# A nanobody against Trafficking protein particle complex subunit 2-like protein

One tyrosine stands out on a helix of our target, Trafficking protein particle complex subunit 2-like protein: all three CDR loops of the starting nanobody meet it. What should a binder put around it? Every structure and outcome here is computed rather than measured, so the effects are plausible but unverified.

Target sequence: MAVCIAVIAKENYPLYIRSVPTENELKFHYTVHTSLDVVDEKISAMGKALVDQRELYLGLLYPTEDYKVYGYVTNSKVKFVMVVDSSNTALRDNEIRSMFRKLHNSYTDIMCNPFYNPGDRIHSRAFDTMVNSMMMQVC

Starting nanobody: QLQLVESGGGLVQAGGSMRLSCAASGSSSSSYKGWHRQAPGKQRELVAAIIRGFPILDDSVKGRFTISRDNTKNTVYLQMNSLKVEDTAVYYCARLAPSSVDEFYWGQGTQVTVSS

Computed backbone of the complex, before any changes:
């Protein structure tokens, strides 16, 4: 199961962040925001080839004792971060990749809404429902 | 070499206010500028940080503490309002090592004592 899902603006503020029930919210905010340095490092190491080939999935950014942190970046430099419990051995790379594609598709649908202002926080029940299913179904 | 110097600590009555400062000298490429505290007999805990320009705060201090920075002085501030006795601790300024998630550079610490 994913324990935290975040969508981070190009300017590094959260557009959306959701975690499992709130017993350690600061830890997930710390984990998400410190992971962005690793995202930037991976993008720099891959250089122009990543951008040109549209390889948006960054894979595992880093593990901790309790969690694995995965990253994904869009062409518009919006970052998706997913924190997964380390004990979840059933969640393989292909499932993580598929979950990020769903997040990206749903984000794109929101951006196509003419009443949505770019850079605004995500306030969408459909997006919430999709995120909630990822946090429940990934177990 | 990075050096971190905290100032502004001391004794204050409950309900009072205090501002801590942390000046950094030397080169720092870290996006993390944080305040941690350690009460007697407890582990050091994160209080507030600015990470890539975005502030995060522990729930116990939200609404009472504010973290800010002045990049021209390479200084981070912790404004503490409505202080409670349980805020008594040594407050440490922290930076992460470049591209690290768990390796910190620490200041010497400054004592904050809140009296009832």
């Amino acid at each position: 199961m994913a324990v935290c899902i975040a969508v981070i603006a190009k300017e590094n503020y959260p557009l959306y962040i959701r975690s499992v029930p709130t017993e350690n919210e600061l830890k997930f905010h710390y984990t998400v925001h410190t992971s962005l340095d690793v995202v930037d490092e991976k993008i720099s190491a891959m250089g122009k080839a990543l951008v040109d080939q549209r390889e948006l999935y960054l894979g595992l950014l880093y593990p901790t004792e309790d969690y694995k942190v995965y990253g994904y970046v869009t062409n518009s430099k919006v970052k998706f971060v997913m924190v997964v419990d380390s004990s979840n051995t059933a969640l393989r790379d292909n499932e993580i990749r598929s979950m990020f594609r769903k997040l990206h598709n749903s984000y794109t649908d929101i951006m196509c809404n003419p009443f949505y202002n770019p850079g605004d926080r995500i306030h969408s029940r459909a997006f919430d429902t999709m995120v909630n299913s990822m946090m429940m179904q990934v177990c | 070499q990075l050096q971190l110097v905290e100032s502004g600590g001391g004794l204050v009555q409950a309900g009072g206010s205090m501002r801590l400062s942390c000046a950094a000298s030397g080169s720092s490429s870290s996006s993390y500028k944080g305040w941690h505290r350690q009460a007697p007999g407890k582990q050091r805990e994160l209080v507030a940080a600015i990470i890539r320009g975005f502030p995060i705060l522990d729930d116990s201090v939200k609404g009472r503490f504010t973290i800010s920075r002045d990049n021209t002085k390479n200084t981070v501030y912790l404004q503490m309002n409505s202080l409670k006795v349980e805020d008594t601790a040594v407050y440490y300024c922290a930076r992460l090592a470049p591209s690290s998630v768990d390796e910190f550079y620490w200041g010497q610490g400054t004592q904050v004592t809140v009296s009832s």

Numbering is sequential along each chain, with no antibody scheme, making that tyrosine Tyr30. Each round compares one binder swap with the parent sequence, the best design so far.

## Round 1: p.Phe54Leu

Phe54 in CDR2 rests against target Tyr13, Pro14 and His33. Say we engineer p.Phe54Leu into the binder: gain, loss, or no real change?

A large predicted loss, so Phe54 stays. The variant finds no reliable placement, suggesting that leucine cannot replace the broad, flat ring.

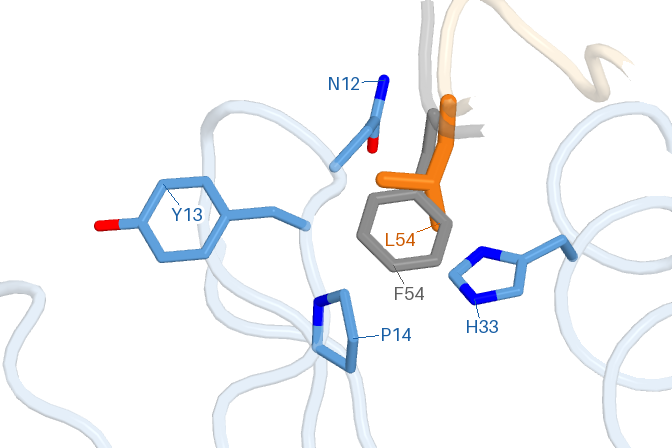
The p.Phe54Leu swap, old side chain gray and new orange, with target Asn12, Tyr13, Pro14 and His33 in blue. Only one of the repeated predictions is pictured each time, with dashes for its possible hydrogen bonds; the text follows the consensus of the predictions, so the two can differ.

## Round 2: p.Ser99Leu

Ser99 in CDR3 hydrogen-bonds to target Glu41. Would p.Ser99Leu loosen the binder's grip?

No, its predicted grip tightens, and Leu99 joins the parent sequence. Leucine lies against target Asp37, Val38 and Glu41, and burying more surface plausibly outweighs the lost hydrogen bond. Meanwhile, binder Ile51 leaves target Tyr30, and binder Asp59 moves away from the like-charged target Glu25.

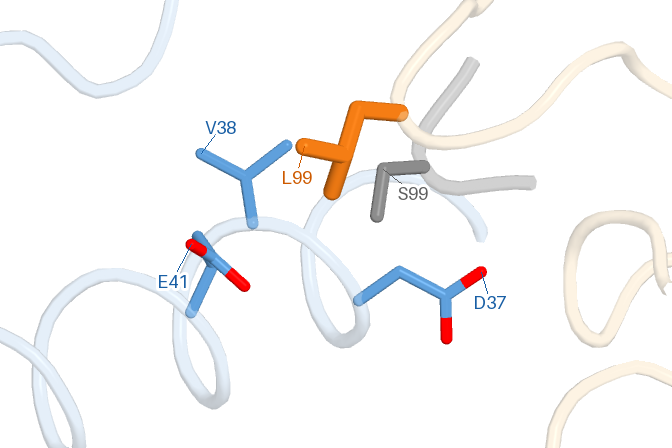
The p.Ser99Leu swap with target Asp37, Val38 and Glu41.

## Round 3: p.Ser31Asn

Ser31 in CDR1 makes backbone and side-chain hydrogen bonds with target Asp37. Would p.Ser31Asn bind better or worse?

Neither; the prediction is about the same, and Ser31 stays. Asparagine touches and hydrogen-bonds to that aspartate, while binder Leu99 loses target Val38. Either small polar residue seems adequate.

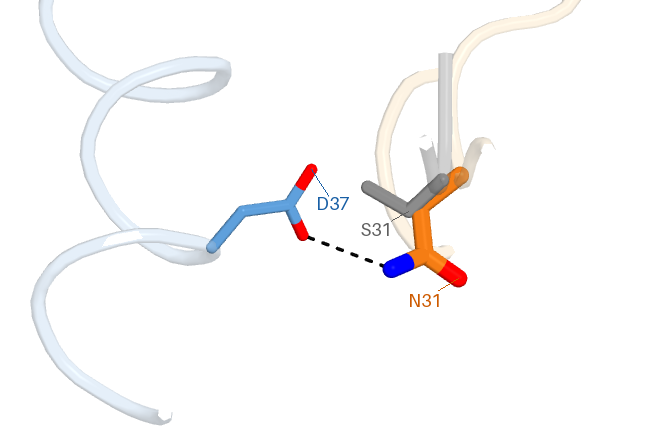
The p.Ser31Asn swap with target Asp37.

## Round 4: p.Ile51Tyr

Ile51 in CDR2 sits against His33 and Thr34 on the target helix. Would p.Ile51Tyr make the binder better?

Probably not; it looks far worse in the model and is dropped. No dependable arrangement emerges, perhaps because tyrosine is too bulky so close to the helix.

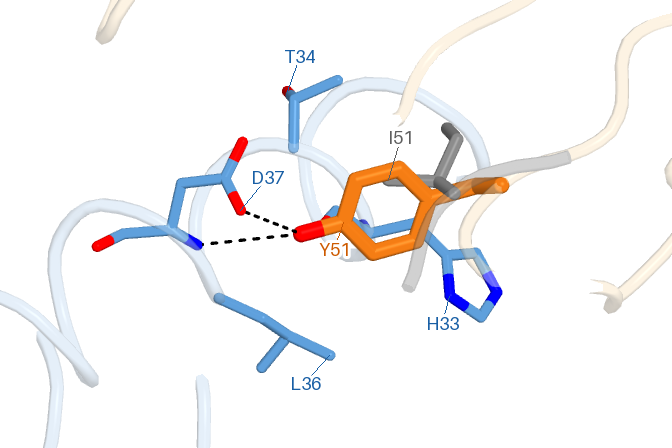
The p.Ile51Tyr swap with target His33, Thr34, Leu36 and Asp37.

## Round 5: p.Val101Gly

Val101 in CDR3 touches target Tyr62 and makes a backbone hydrogen bond with target Tyr30. Is p.Val101Gly an upgrade?

No, it is a steep predicted downgrade, so Val101 stays. The variant's placement is uncertain. Glycine removes the nonpolar side chain and may leave the loop too flexible.

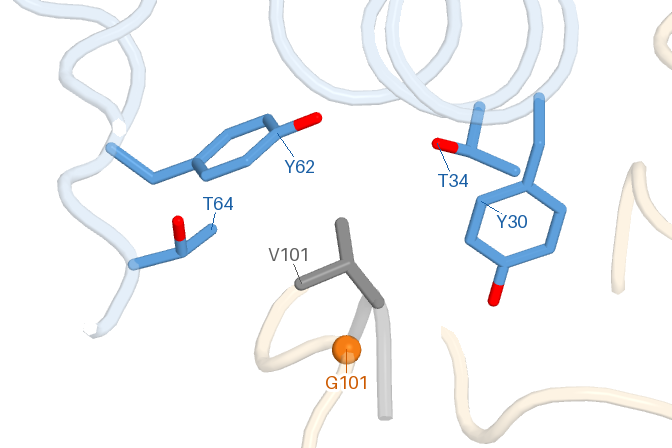
The p.Val101Gly variant laid onto the earlier design's pose, with target Tyr30, Thr34, Tyr62 and Thr64.

## Round 6: p.Val101Leu

Take the same valine, with its contacts to target Tyr30 and Tyr62. Is binding diminished by p.Val101Leu?

No, predicted binding holds about level, and the parent sequence stands. Leucine keeps both contacts and reaches target Thr34. Among other shifts, binder Leu99 gains a backbone hydrogen bond with target Tyr62, while binder Phe104 loses target Tyr30. Either aliphatic side chain apparently supplies what glycine lacks.

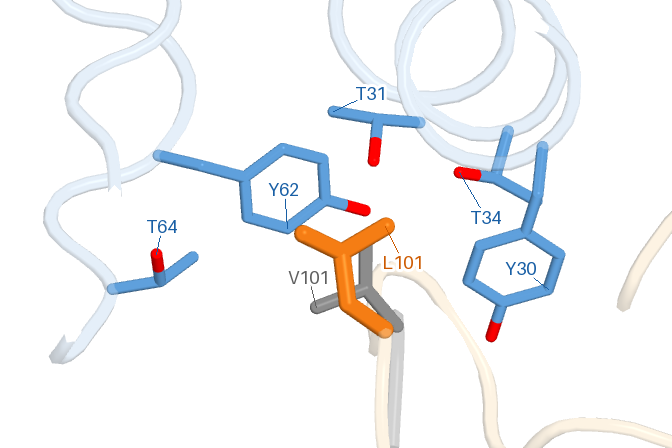
The p.Val101Leu swap with target Tyr30, Thr31, Thr34, Tyr62 and Thr64.

## Round 7: p.Pro98Leu

Pro98 in CDR3 has no lasting contact with the target. Say we introduce p.Pro98Leu: gain, loss, or no real change?

A predicted gain, and it is carried forward. Leu98 makes no consistent contact either, but binder Leu99 trades target Asp37, Val38 and Glu41 for Thr34, and binder Ser30 gains a hydrogen bond to target Asp37. Binder Asp59 also returns near target Glu25. Removing proline's backbone constraint may let the loop settle more favorably.

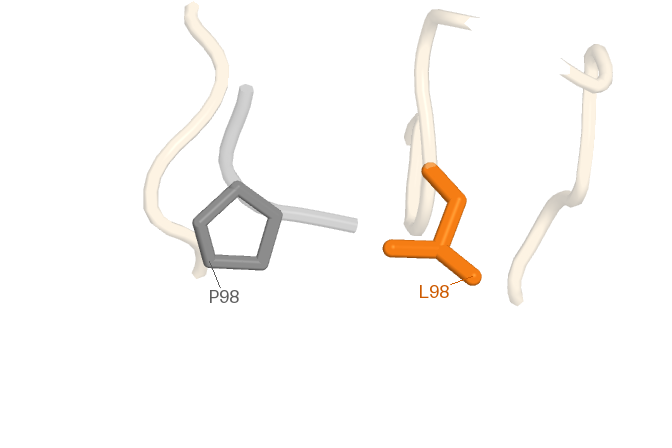
The p.Pro98Leu swap, with the old binder laid onto the new pose and no target residue close enough to draw.

## Round 8: p.Ile51Asn

Binder Ile51 still leans on target His33 and Thr34. Would p.Ile51Asn lose grip?

Yes, its predicted grip loosens sharply, and Ile51 stays. No convincing placement appears. Taken with tyrosine, the small, polar asparagine suggests that this spot needs both moderate size and nonpolar character.

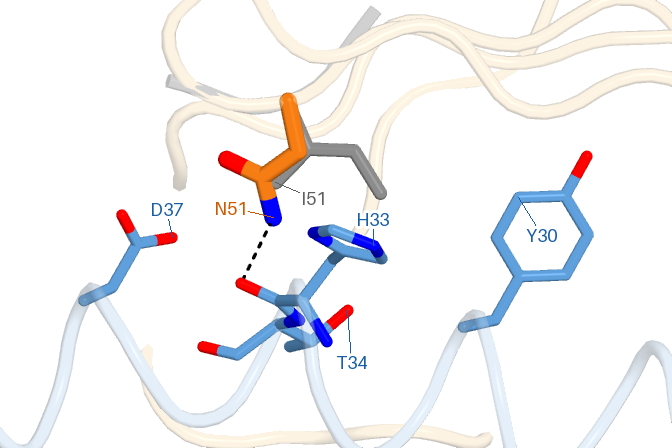
The p.Ile51Asn swap with target Tyr30, His33, Thr34 and Asp37.

## Round 9: p.Ser100Gly

Ser100 in CDR3 only grazes the target stretch from Tyr62 to Glu65. Would p.Ser100Gly bind better or worse?

About the same, by prediction, so Ser100 remains. Glycine skims the same stretch, implying that the serine hydroxyl contributes little.

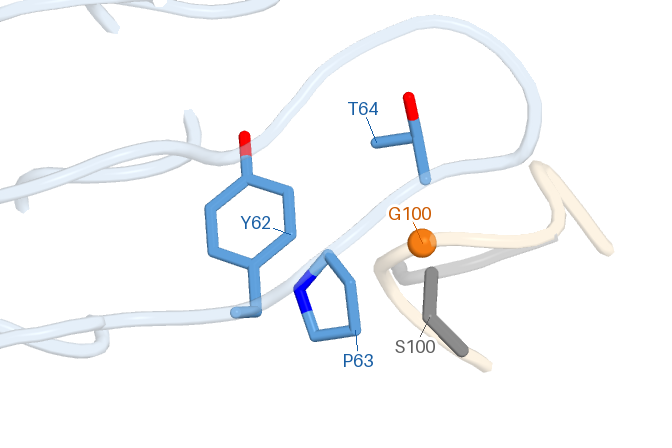
The p.Ser100Gly swap with target Tyr62, Pro63 and Thr64.

## Round 10: p.Phe54Leu

The parent sequence now carries Leu98 and Leu99, and its Phe54 still meets target Tyr13, Pro14 and His33. Would p.Phe54Leu improve this version?

Probably not; it is modelled as far worse and set aside. Leucine holds target Pro14 and His33 but misses Tyr13, so the ring's reach likely matters. Other losses include binder Arg52's contact with target Asn12 and binder Ser30's bond to target Asp37.

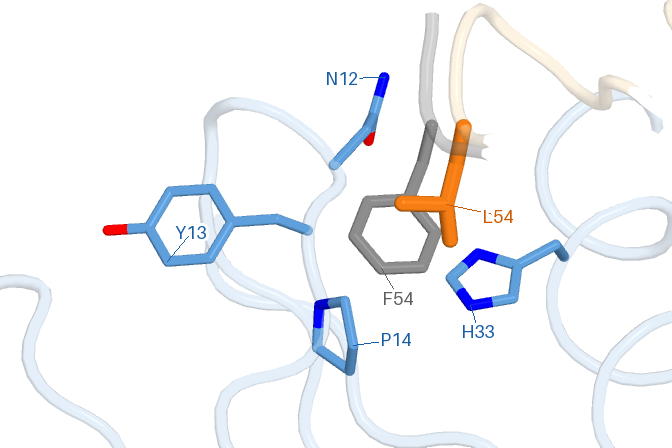
The p.Phe54Leu swap with target Asn12, Tyr13, Pro14 and His33.

## Round 11: p.Arg52Tyr

Arg52 in CDR2 forms salt bridges with target Asp37 and Asp40 and lies along target Asn12, Leu36 and Asp40. Is p.Arg52Tyr an upgrade?

No, a large downgrade is predicted, and Arg52 stays. Tyrosine still touches target Asn12 and Leu36 and hydrogen-bonds to both aspartates, though binder Phe54 loses target Tyr13. A neutral hydroxyl is probably a poor substitute for positive charge at this acidic patch.

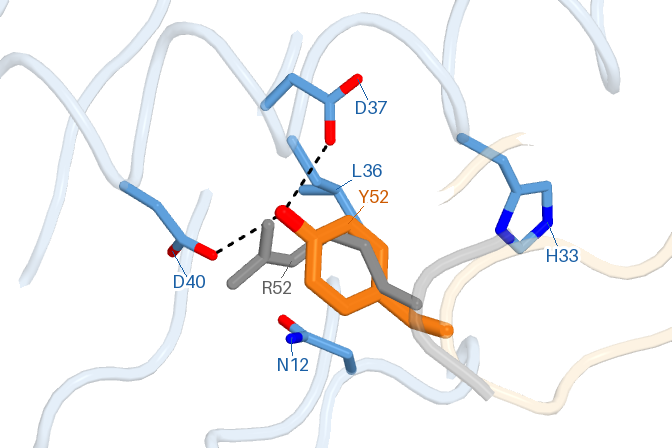
The p.Arg52Tyr swap with target Asn12, His33, Leu36, Asp37 and Asp40.

## Round 12: p.Phe54Met

Return to binder Phe54, set against target Tyr13, Pro14 and His33. Is binding diminished by p.Phe54Met?

Yes, predicted binding falls greatly, so phenylalanine remains. The variant cannot be placed with confidence. Methionine, like leucine, is nonpolar, which suggests that aromatic shape matters beyond greasiness.

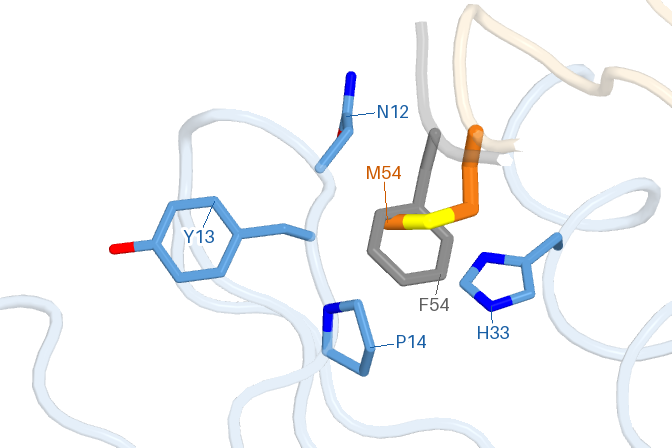
The p.Phe54Met swap with target Asn12, Tyr13, Pro14 and His33.

## Round 13: p.Leu57Tyr

Leu57 in CDR2 just brushes target Leu26. Say we make p.Leu57Tyr: gain, loss, or no real change?

No real change is predicted, and Leu57 stays. Tyrosine's contact is equally faint, so its extra bulk probably goes unused.

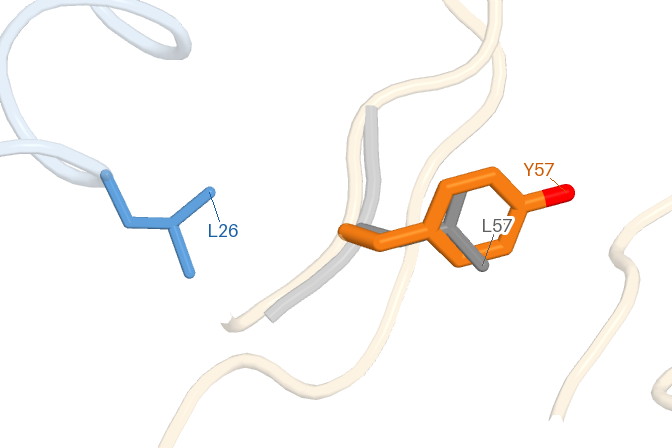
The p.Leu57Tyr swap with target Leu26.

## Round 14: p.Asp102Pro

Asp102 in CDR3 forms a salt bridge with target Lys27, and both touches and hydrogen-bonds to target Tyr30. Would p.Asp102Pro lose grip?

Yes, the expected grip is far looser, and the swap is discarded. Proline abandons both partners for target Tyr62 and Thr64, and contacts shift in all three CDRs. Lost polar bonding, a distorted loop, or both could be responsible.

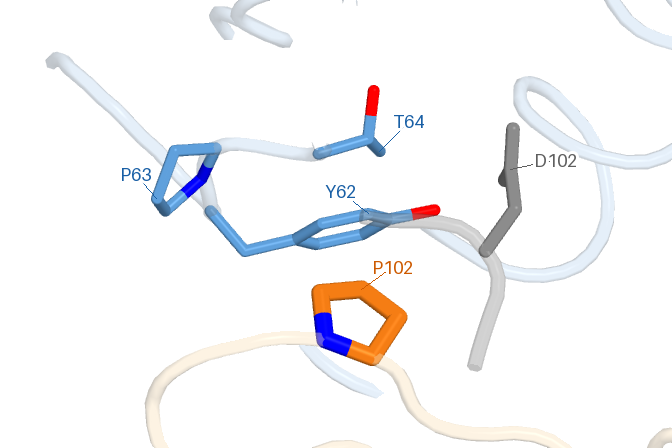
The p.Asp102Pro swap, with the old binder laid onto the new pose, beside target Tyr62, Pro63 and Thr64.

## Round 15: p.Asp102Asn

Binder Asp102 again starts out paired with target Lys27 and Tyr30. Would p.Asp102Asn bind better or worse?

Neither; predicted binding is about the same, and Asp102 stays. Asparagine gives up the salt bridge but keeps the hydrogen bond and packing with target Tyr30. Set beside proline, this suggests that the tyrosine contact or loop shape matters more than charge.

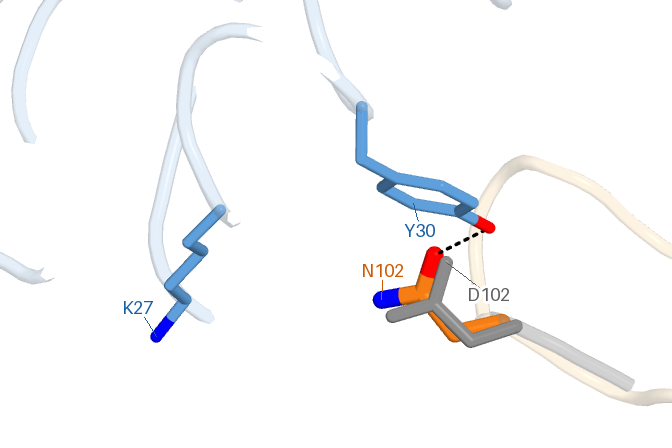
The p.Asp102Asn swap with target Lys27 and Tyr30.

## The design with p.Pro98Leu and p.Ser99Leu

The best design carries these two swaps. It is predicted to bind far better than the starting nanobody, with a confidently modelled interface.

Final sequence: QLQLVESGGGLVQAGGSMRLSCAASGSSSSSYKGWHRQAPGKQRELVAAIIRGFPILDDSVKGRFTISRDNTKNTVYLQMNSLKVEDTAVYYCARLALLSVDEFYWGQGTQVTVSS

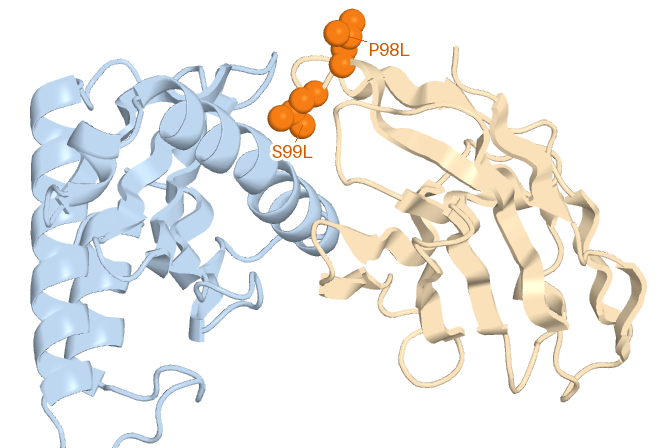
The whole final complex, target pale blue and binder pale orange, with the p.Pro98Leu and p.Ser99Leu side chains as orange spheres.

## What does this target want?

In CDR2, the predictions favor a medium-sized nonpolar residue at 51 against target His33 and Thr34, a positive charge at 52 for target Asp37 and Asp40, and an aromatic ring at 54 for target Tyr13, Pro14 and His33. In CDR1, serine or asparagine at 31 can bond to target Asp37.

In CDR3, they favor leucines at 98 and 99, the first apparently acting through loop shape, and aspartate or asparagine at 102 to engage target Tyr30. Valine and leucine serve alike at binder position 101, though they are compared only before p.Pro98Leu. The peripheral swaps at binder positions 57 and 100 offer no predicted gain.

What should the binder avoid? The predictions argue against tyrosine or asparagine at 51, trading the charge at 52 for tyrosine, leucine or methionine at 54, glycine at 101 and proline at 102.